# Fitting a nanobody to a Puia dinghuensis protein

The target is a T9SS C-terminal target domain-containing protein from Puia dinghuensis, possibly just one domain of it. The site combines strands and loops, offering hydrophobic side chains, charged groups and backbone available for hydrogen bonding.

Target sequence: MVTVYPNPFYNTISVSAAETFTHLILTSEQGVALWAKEYPGGITNTQIPVSGLPQGLYYLTIDGVTFKLLKN

Starting nanobody (VHH): EVQLQASGGGFVQPGGSLRLSCAASGATSDAYISGWFRQAPGKEREFVSAILTILGVRHYYADSVKGRFTISRDNSKNTVYLQMNSLRAEDTATYYCAWGPGILPGSESGYWGQGTQVTVSS

A model of the two together, with the target as the first chain:
């Protein structure tokens, strides 16, 4: 189980999981990649600094699973 | 520390072509996204194109440049290119390249280069 919080988000997106994940891609509502990170050995917790993003909808894809997030 | 050198700007007539280059030096192992933004006088900086190199290679284009601009990246030279064809007056702007895990304002800090001026005019 991967948990992505908070939603709506402000300055950071937190990712917490019981199992390791290796690839994160944050995209705009239009599908443009805005931020991406790879952890080849896997990780269970990370934070994404996003304080400057405009208000709106974003998608975070973690190892092929996509989460819809709202920036306030 | 990553240093970016953008080049290839200039004056061109409508319908013409230019090729922008942005060479990165230094450590770039976490630069999964590279791309181009532009800013015209009196306007906000806007997205033009990007390449994502995680889980394969994906190319992104703003709607205003699709079909006319092509982004490419040469990893052996740590250089991203923007081939701009069928240029129009509205493409006139300072073009900025970026490298990093994030390249848009408000994402994780990327590395940004100095701009190169593109002017499309008769």

Residues are numbered sequentially along each chain, not by an antibody scheme. Each variant makes substitutions in the current lead, the best binder so far, and is compared with it. All structures and effects on binding are computed predictions, not measurements.

## CDR2 and CDR3 along the strands

Problem: Binder Ile103 makes a backbone hydrogen bond with target Leu34, while binder Arg58 grazes target Ile25 and binder Gly106 skims target Ser51 and Gly52. What does Arg58Lys/Ile103Gly/Gly106Pro do?

Solution: Predicted binding is reduced, and the variant cannot be placed reliably. Glycine adds backbone freedom and proline restricts it, so CDR3 may change shape, though no single substitution can be blamed.

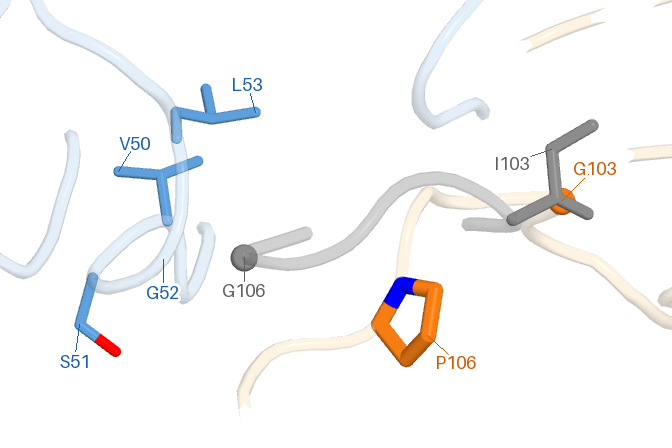
Gly106Pro and Ile103Gly overlaid on the earlier pose near target Val50 to Leu53, with old side chains gray, new ones orange and target residues blue. These views use one predicted model apiece and draw its polar contacts as dashes; the description keeps to bonds found in a majority of the models.

Problem: Binder Ile54 rests against target His23, Ile25, Lys37 and Glu38. In CDR3, Ile103 bonds to target Leu34 and Pro105 brushes target Gly52. How does Ile54Gly/Ile103Ser/Pro105Ala fare?

Solution: The modelled interaction gets weaker, with an uncertain pose. Removing the well-connected side chain at 54 is a plausible cause, but the CDR3 substitutions may contribute.

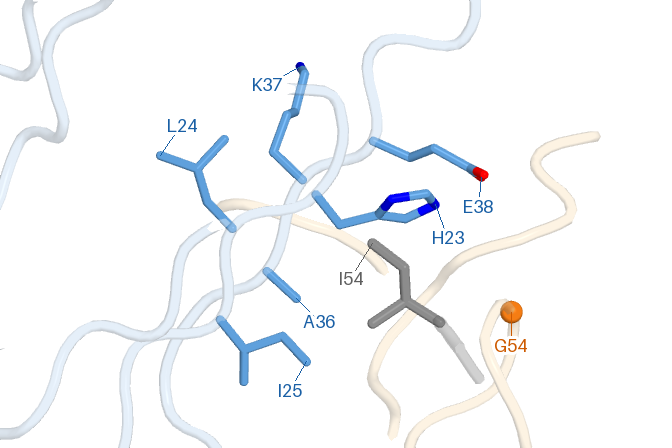
Ile54Gly overlaid on the earlier pose, near target His23, Ile25, Lys37 and Glu38.

Problem: Binder Pro101 lies against target Trp35 and shares a backbone hydrogen bond with target Ala36. What happens with Pro101Tyr?

Solution: Predicted binding is essentially unchanged, so proline stays. Tyrosine keeps both interactions and also reaches target Lys37, which suggests that the proline ring itself is dispensable and the extra contact adds little.

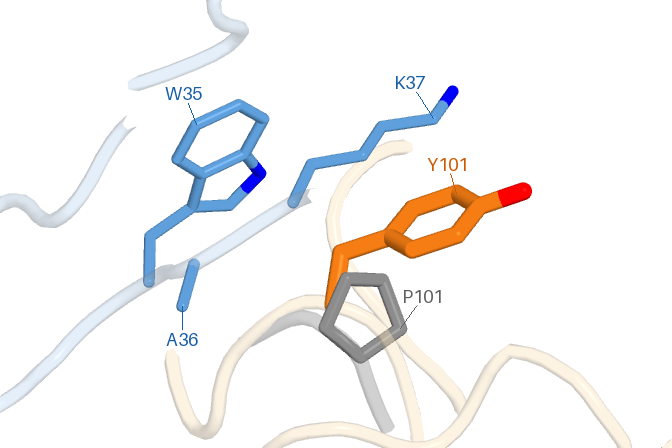
Pro101Tyr beside target Trp35, Ala36 and Lys37.

Problem: In CDR1, Ile33 covers target Ala33, Leu34, Trp35 and Ala36. What comes of Ile33Ala?

Solution: Computed binding goes down, and no dependable pose emerges. Alanine's lone methyl group is probably too small to cover this hydrophobic stretch.

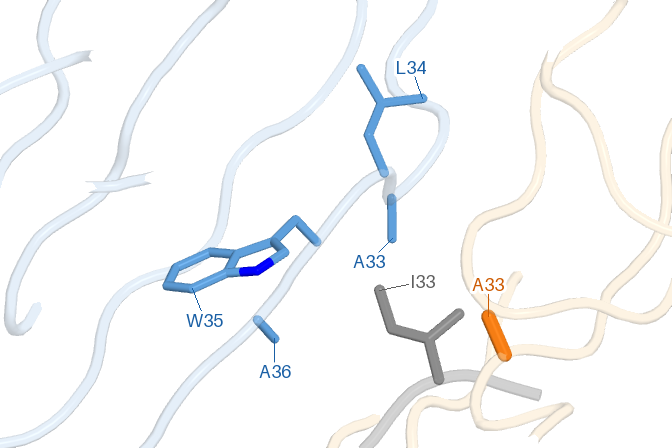
Ile33Ala opposite target Ala33 to Ala36.

Problem: Binder Ile54 sits among target His23, Ile25, Lys37 and Glu38. How does the complex respond to Ile54His?

Solution: The substitution is predicted to destabilize the complex, leaving the binder's position unclear. Although several neighbours have polar ends, their carbon-rich portions may suit an aliphatic partner better than a polar ring.

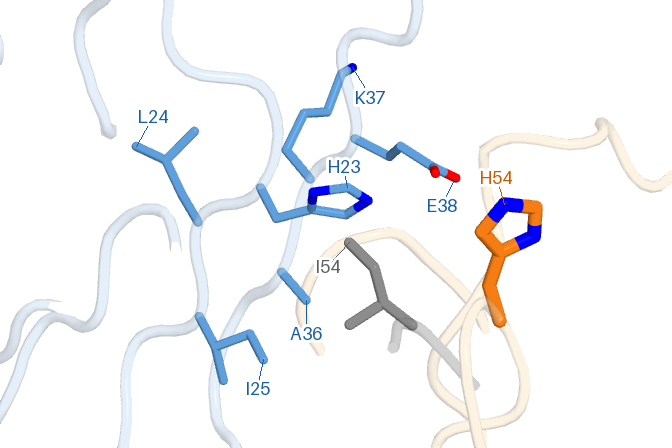
Ile54His overlaid on the earlier pose, among target His23, Ile25, Lys37 and Glu38.

Problem: Ile54Phe/Gly106Ser replaces the same isoleucine, along with the binder glycine that skims target Ser51 and Gly52. What is the effect?

Solution: Predicted affinity is lower, and the new contacts cannot be trusted. Phenylalanine is hydrophobic too, so shape may matter at 54, although the serine could also be responsible.

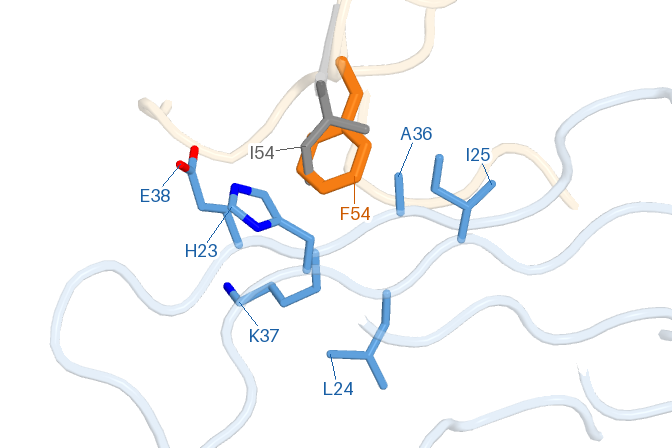
Ile54Phe with target His23, Ile25, Lys37 and Glu38.

Problem: Binder Pro101 meets target Trp35 and the backbone of target Ala36. Where does Pro101Arg take the design?

Solution: Computed binding drops, with no convincing arrangement of the partners. Since proline and tyrosine both serve here, the tryptophan may prefer a ring to a flexible, charged chain.

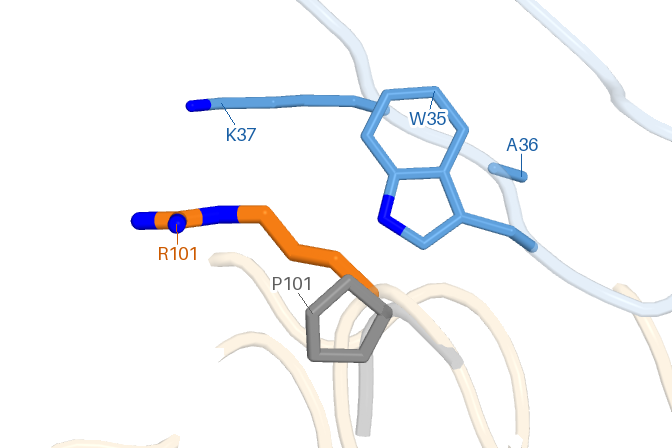
Pro101Arg next to target Trp35, Ala36 and Lys37.

## CDR1 and the stretch from target Ala33 to Glu38

Problem: Binder Tyr32 leans on target Ala36, Lys37 and Glu38. What does removing its hydroxyl through Tyr32Phe do?

Solution: Predicted affinity stays about the same, and the substitution is not kept. Phenylalanine touches the same residues, so the hydroxyl appears to contribute little.

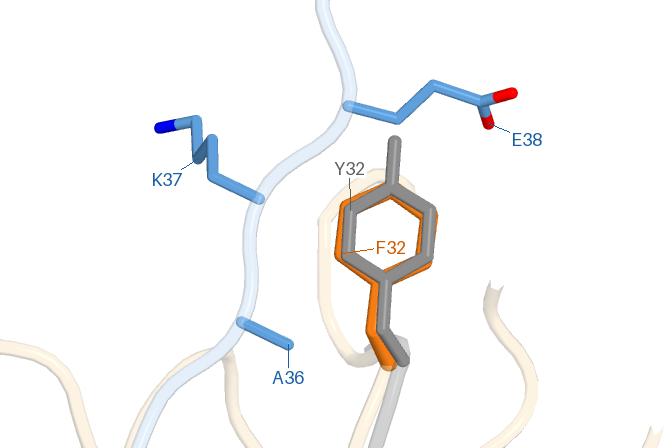
Tyr32Phe against target Ala36, Lys37 and Glu38.

Problem: Binder Ile33 spans target Ala33 to Ala36. How does Ile33Phe compare?

Solution: The modelled interaction weakens, and the pose is unresolved. Together with the alanine result, this suggests a size window at 33, with an aromatic ring too bulky or rigid.

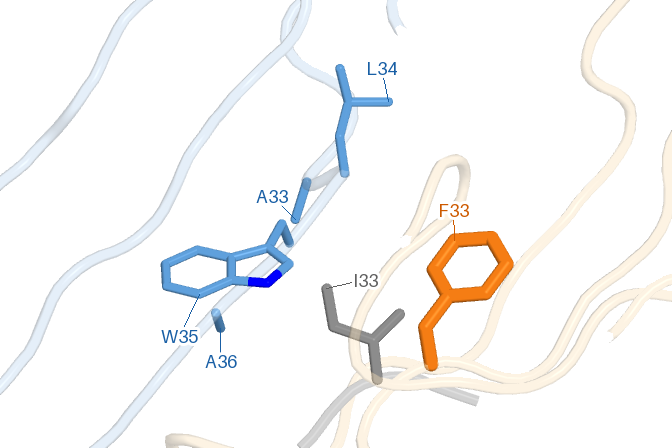
Ile33Phe facing target Ala33 to Ala36.

Problem: Binder Tyr32 contacts target Ala36 to Glu38, and binder Ile33 contacts target Ala33 to Ala36. What follows from Tyr32Arg/Ile33Leu?

Solution: Predicted binding is greatly improved, and this variant becomes the current lead. Arg32 trades the ring's packing for a salt bridge with target Glu38, while Leu33 covers target Ala33 to Trp35. CDR2 contacts shift as well: Ile54 gains target Ala36 and loses Ile25, and Leu52 loses target Ala33. Charge pairing is an attractive explanation, but neither substitution is tested alone.

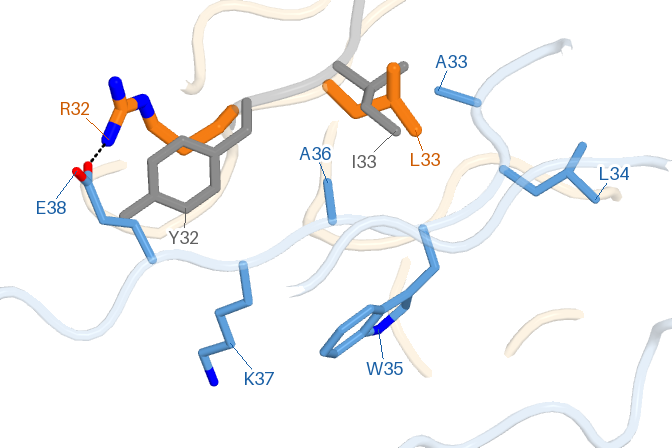
Tyr32Arg and Ile33Leu along target Ala33 to Glu38.

## CDR3 near target Pro49 to Leu53, and the edge of CDR2

Problem: Binder Ser109 makes only glancing contact with target Trp35 and Pro49. What does Ser109Trp bring?

Solution: Computed binding falls sharply, and no reliable pose is found. There may be too little room here for tryptophan's large indole ring.

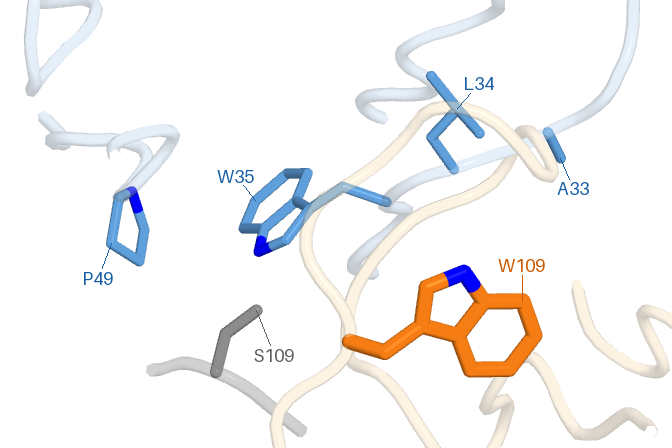
Ser109Trp overlaid on the earlier pose, near target Trp35 and Pro49.

Problem: In the binder, Leu55 rests on target His23, Arg58 grazes target Ile25, and Gly102 brushes target Leu34 and Trp35. How does Leu55Lys/Arg58Asp/Gly102Met turn out?

Solution: Predicted affinity is much lower. Lys55 still meets target His23, Asp58 has no consistent partner, and Met102 reaches target Trp35 and Val50. These contacts do not explain the loss; altered CDR2 charge or lost glycine flexibility might.

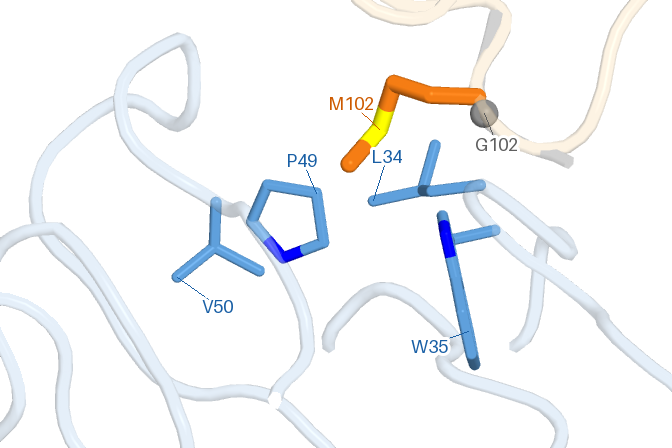
Gly102Met with target Leu34, Trp35, Pro49 and Val50.

Problem: In the current lead, Leu104 touches target Leu53, Ser109 skims target Trp35 and Pro49, and Gly110 has no lasting contact. What about Leu104Tyr/Ser109Leu/Gly110Ala?

Solution: The modelled interaction gets stronger, and all three substitutions carry forward. Tyr104 lies against target Leu34, Gly52 and Leu53 and hydrogen-bonds to the backbone of target Ser51. Binder Leu109 meets target Pro49, Ala110 stays uninvolved, and binder Pro101 loses its packing with target Trp35. Tyrosine's ring and hydroxyl look useful, though this variant cannot separate the contributions.

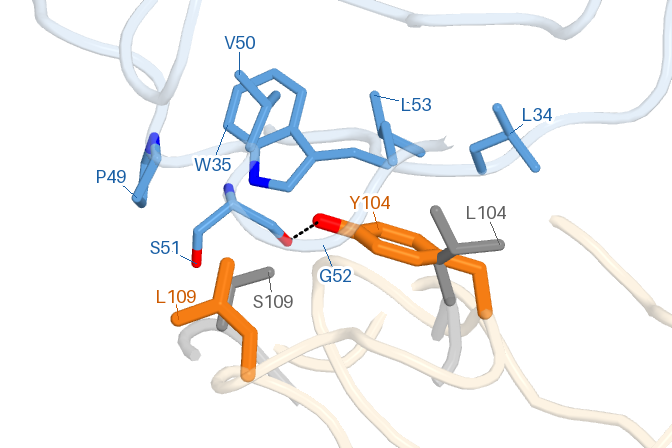
Leu104Tyr and Ser109Leu beside target Leu34, Trp35 and Pro49 to Leu53.

Problem: Binder Leu55 contacts target His23, and binder Tyr104 bridges target Leu34 and the Ser51 to Leu53 loop. What results from Leu55Gln/Tyr104Gly?

Solution: The pair is predicted to destabilize the complex severely. Gln55 retains target His23 and binder Pro101 regains target Trp35, but Gly104 hardly reaches target Leu34. Losing tyrosine's packing and hydrogen bond is the likelier cause, with glutamine's share unknown.

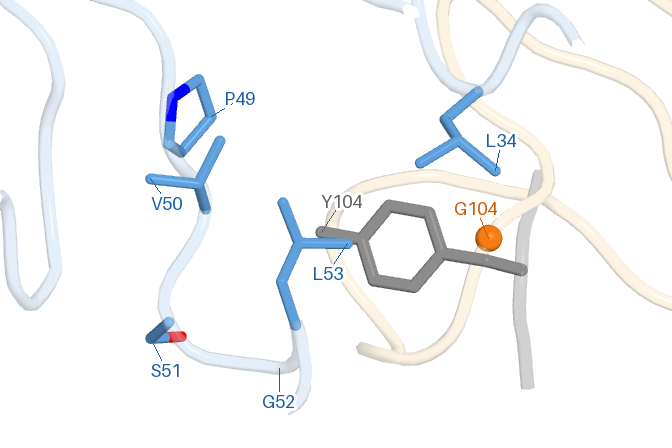
Tyr104Gly near target Leu34 and Pro49 to Leu53.

Problem: Binder Leu109 sits against target Pro49. What happens when Leu109Ser restores the original residue?

Solution: Computed binding goes up, making this the current lead. Ser109 only brushes target Trp35, but binder Pro101 settles against that tryptophan again. As the tryptophan variant at 109 also suggests, a small side chain may let CDR3 sit better. Leucine had apparently been a burden within a helpful set of substitutions.

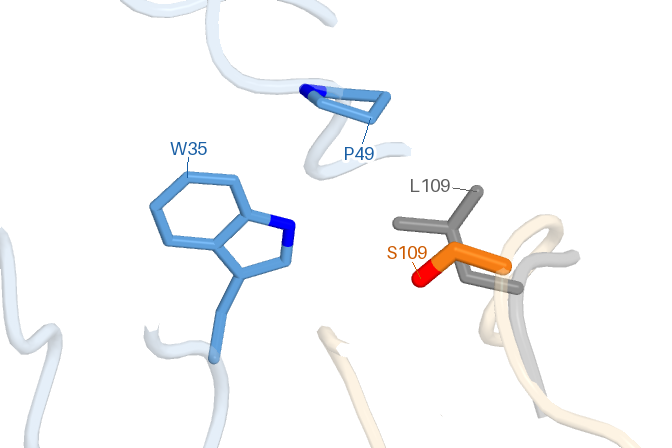
Leu109Ser with target Trp35 and Pro49.

Problem: Binder Arg58 lightly contacts target Ile25, as binder Gly102 does target Leu34 and Trp35. How does Arg58Met/Gly102Tyr perform?

Solution: Predicted binding is greatly reduced, and the binder's placement is doubtful. Position 102 lies between two residues that bond to the target backbone and may need glycine's small size. However, both variants that replace it also replace Arg58, so the cause remains open.

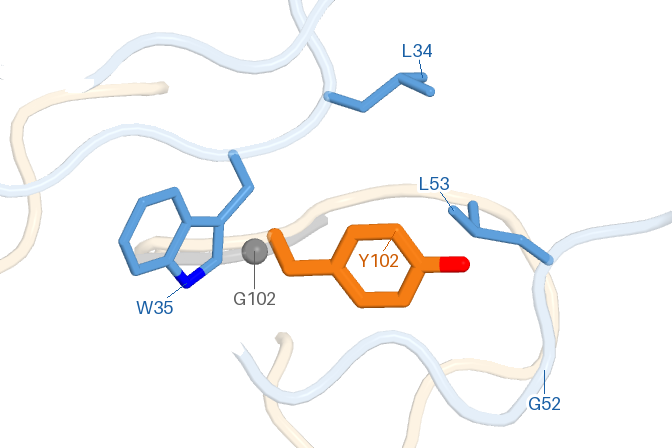
Gly102Tyr near target Leu34, Trp35, Gly52 and Leu53.

Problem: Binder Tyr104 contacts target Leu34, Gly52 and Leu53 and bonds to the backbone of target Ser51. What does Tyr104Thr change?

Solution: The modelled interaction gets much weaker. Threonine still touches target Leu34 and Leu53 but loses Gly52 and the hydrogen bond. It too carries a hydroxyl, but probably on too short a side chain to reach.

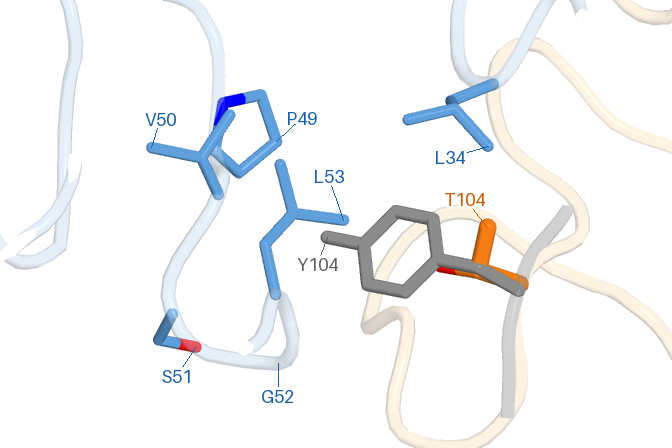
Tyr104Thr beside target Leu34 and Pro49 to Leu53.

## The whole interface

The best design overall carries Tyr32Arg/Ile33Leu/Leu104Tyr/Gly110Ala. Its predicted binding is far better than the starting nanobody's, and its interface is modelled with confidence.

Final sequence: EVQLQASGGGFVQPGGSLRLSCAASGATSDARLSGWFRQAPGKEREFVSAILTILGVRHYYADSVKGRFTISRDNSKNTVYLQMNSLRAEDTATYYCAWGPGIYPGSESAYWGQGTQVTVSS

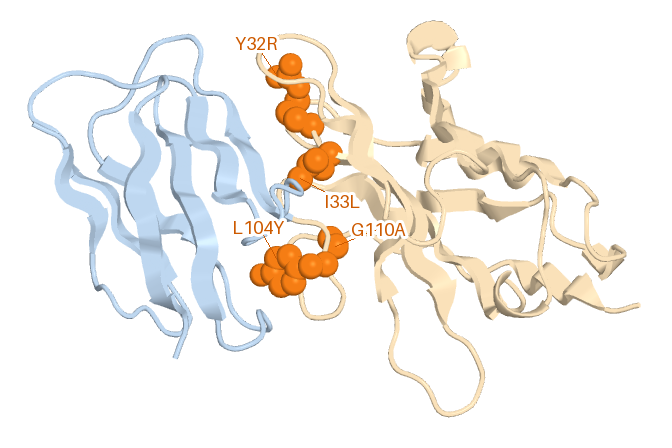
The final complex, with the target pale blue, the binder pale orange and side chains that differ from the start as orange spheres.

The predictions favor a binder that follows the target's Leu34 to Glu38 strand and holds both ends. At one end, they favor Arg32, which pairs with target Glu38, in combination with a medium-sized aliphatic Leu33. At the other, they favor Tyr104, long enough to lie along the target loop and bond to the Ser51 backbone. In between, binder Pro101 and Ile103 make backbone hydrogen bonds with target Ala36 and Leu34, and either proline or tyrosine at 101 can cover target Trp35.

Around this core, isoleucine remains the preferred residue of those tried at binder position 54. Binder Leu52 and Leu55 meet target Ile25 and His23, framework Phe47 and Tyr60 cover target Val32, and binder Glu108 hydrogen-bonds to target Ser51. None of those five is tested in isolation, nor is Ala110.

In the binder, the predictions argue against alanine or phenylalanine at 33, histidine at 54, arginine at 101, short side chains at 104 and bulky ones at 109. More tentatively, they favor leaving Arg58, Gly102 and Ile103 alone, since every combination that alters them lowers computed binding.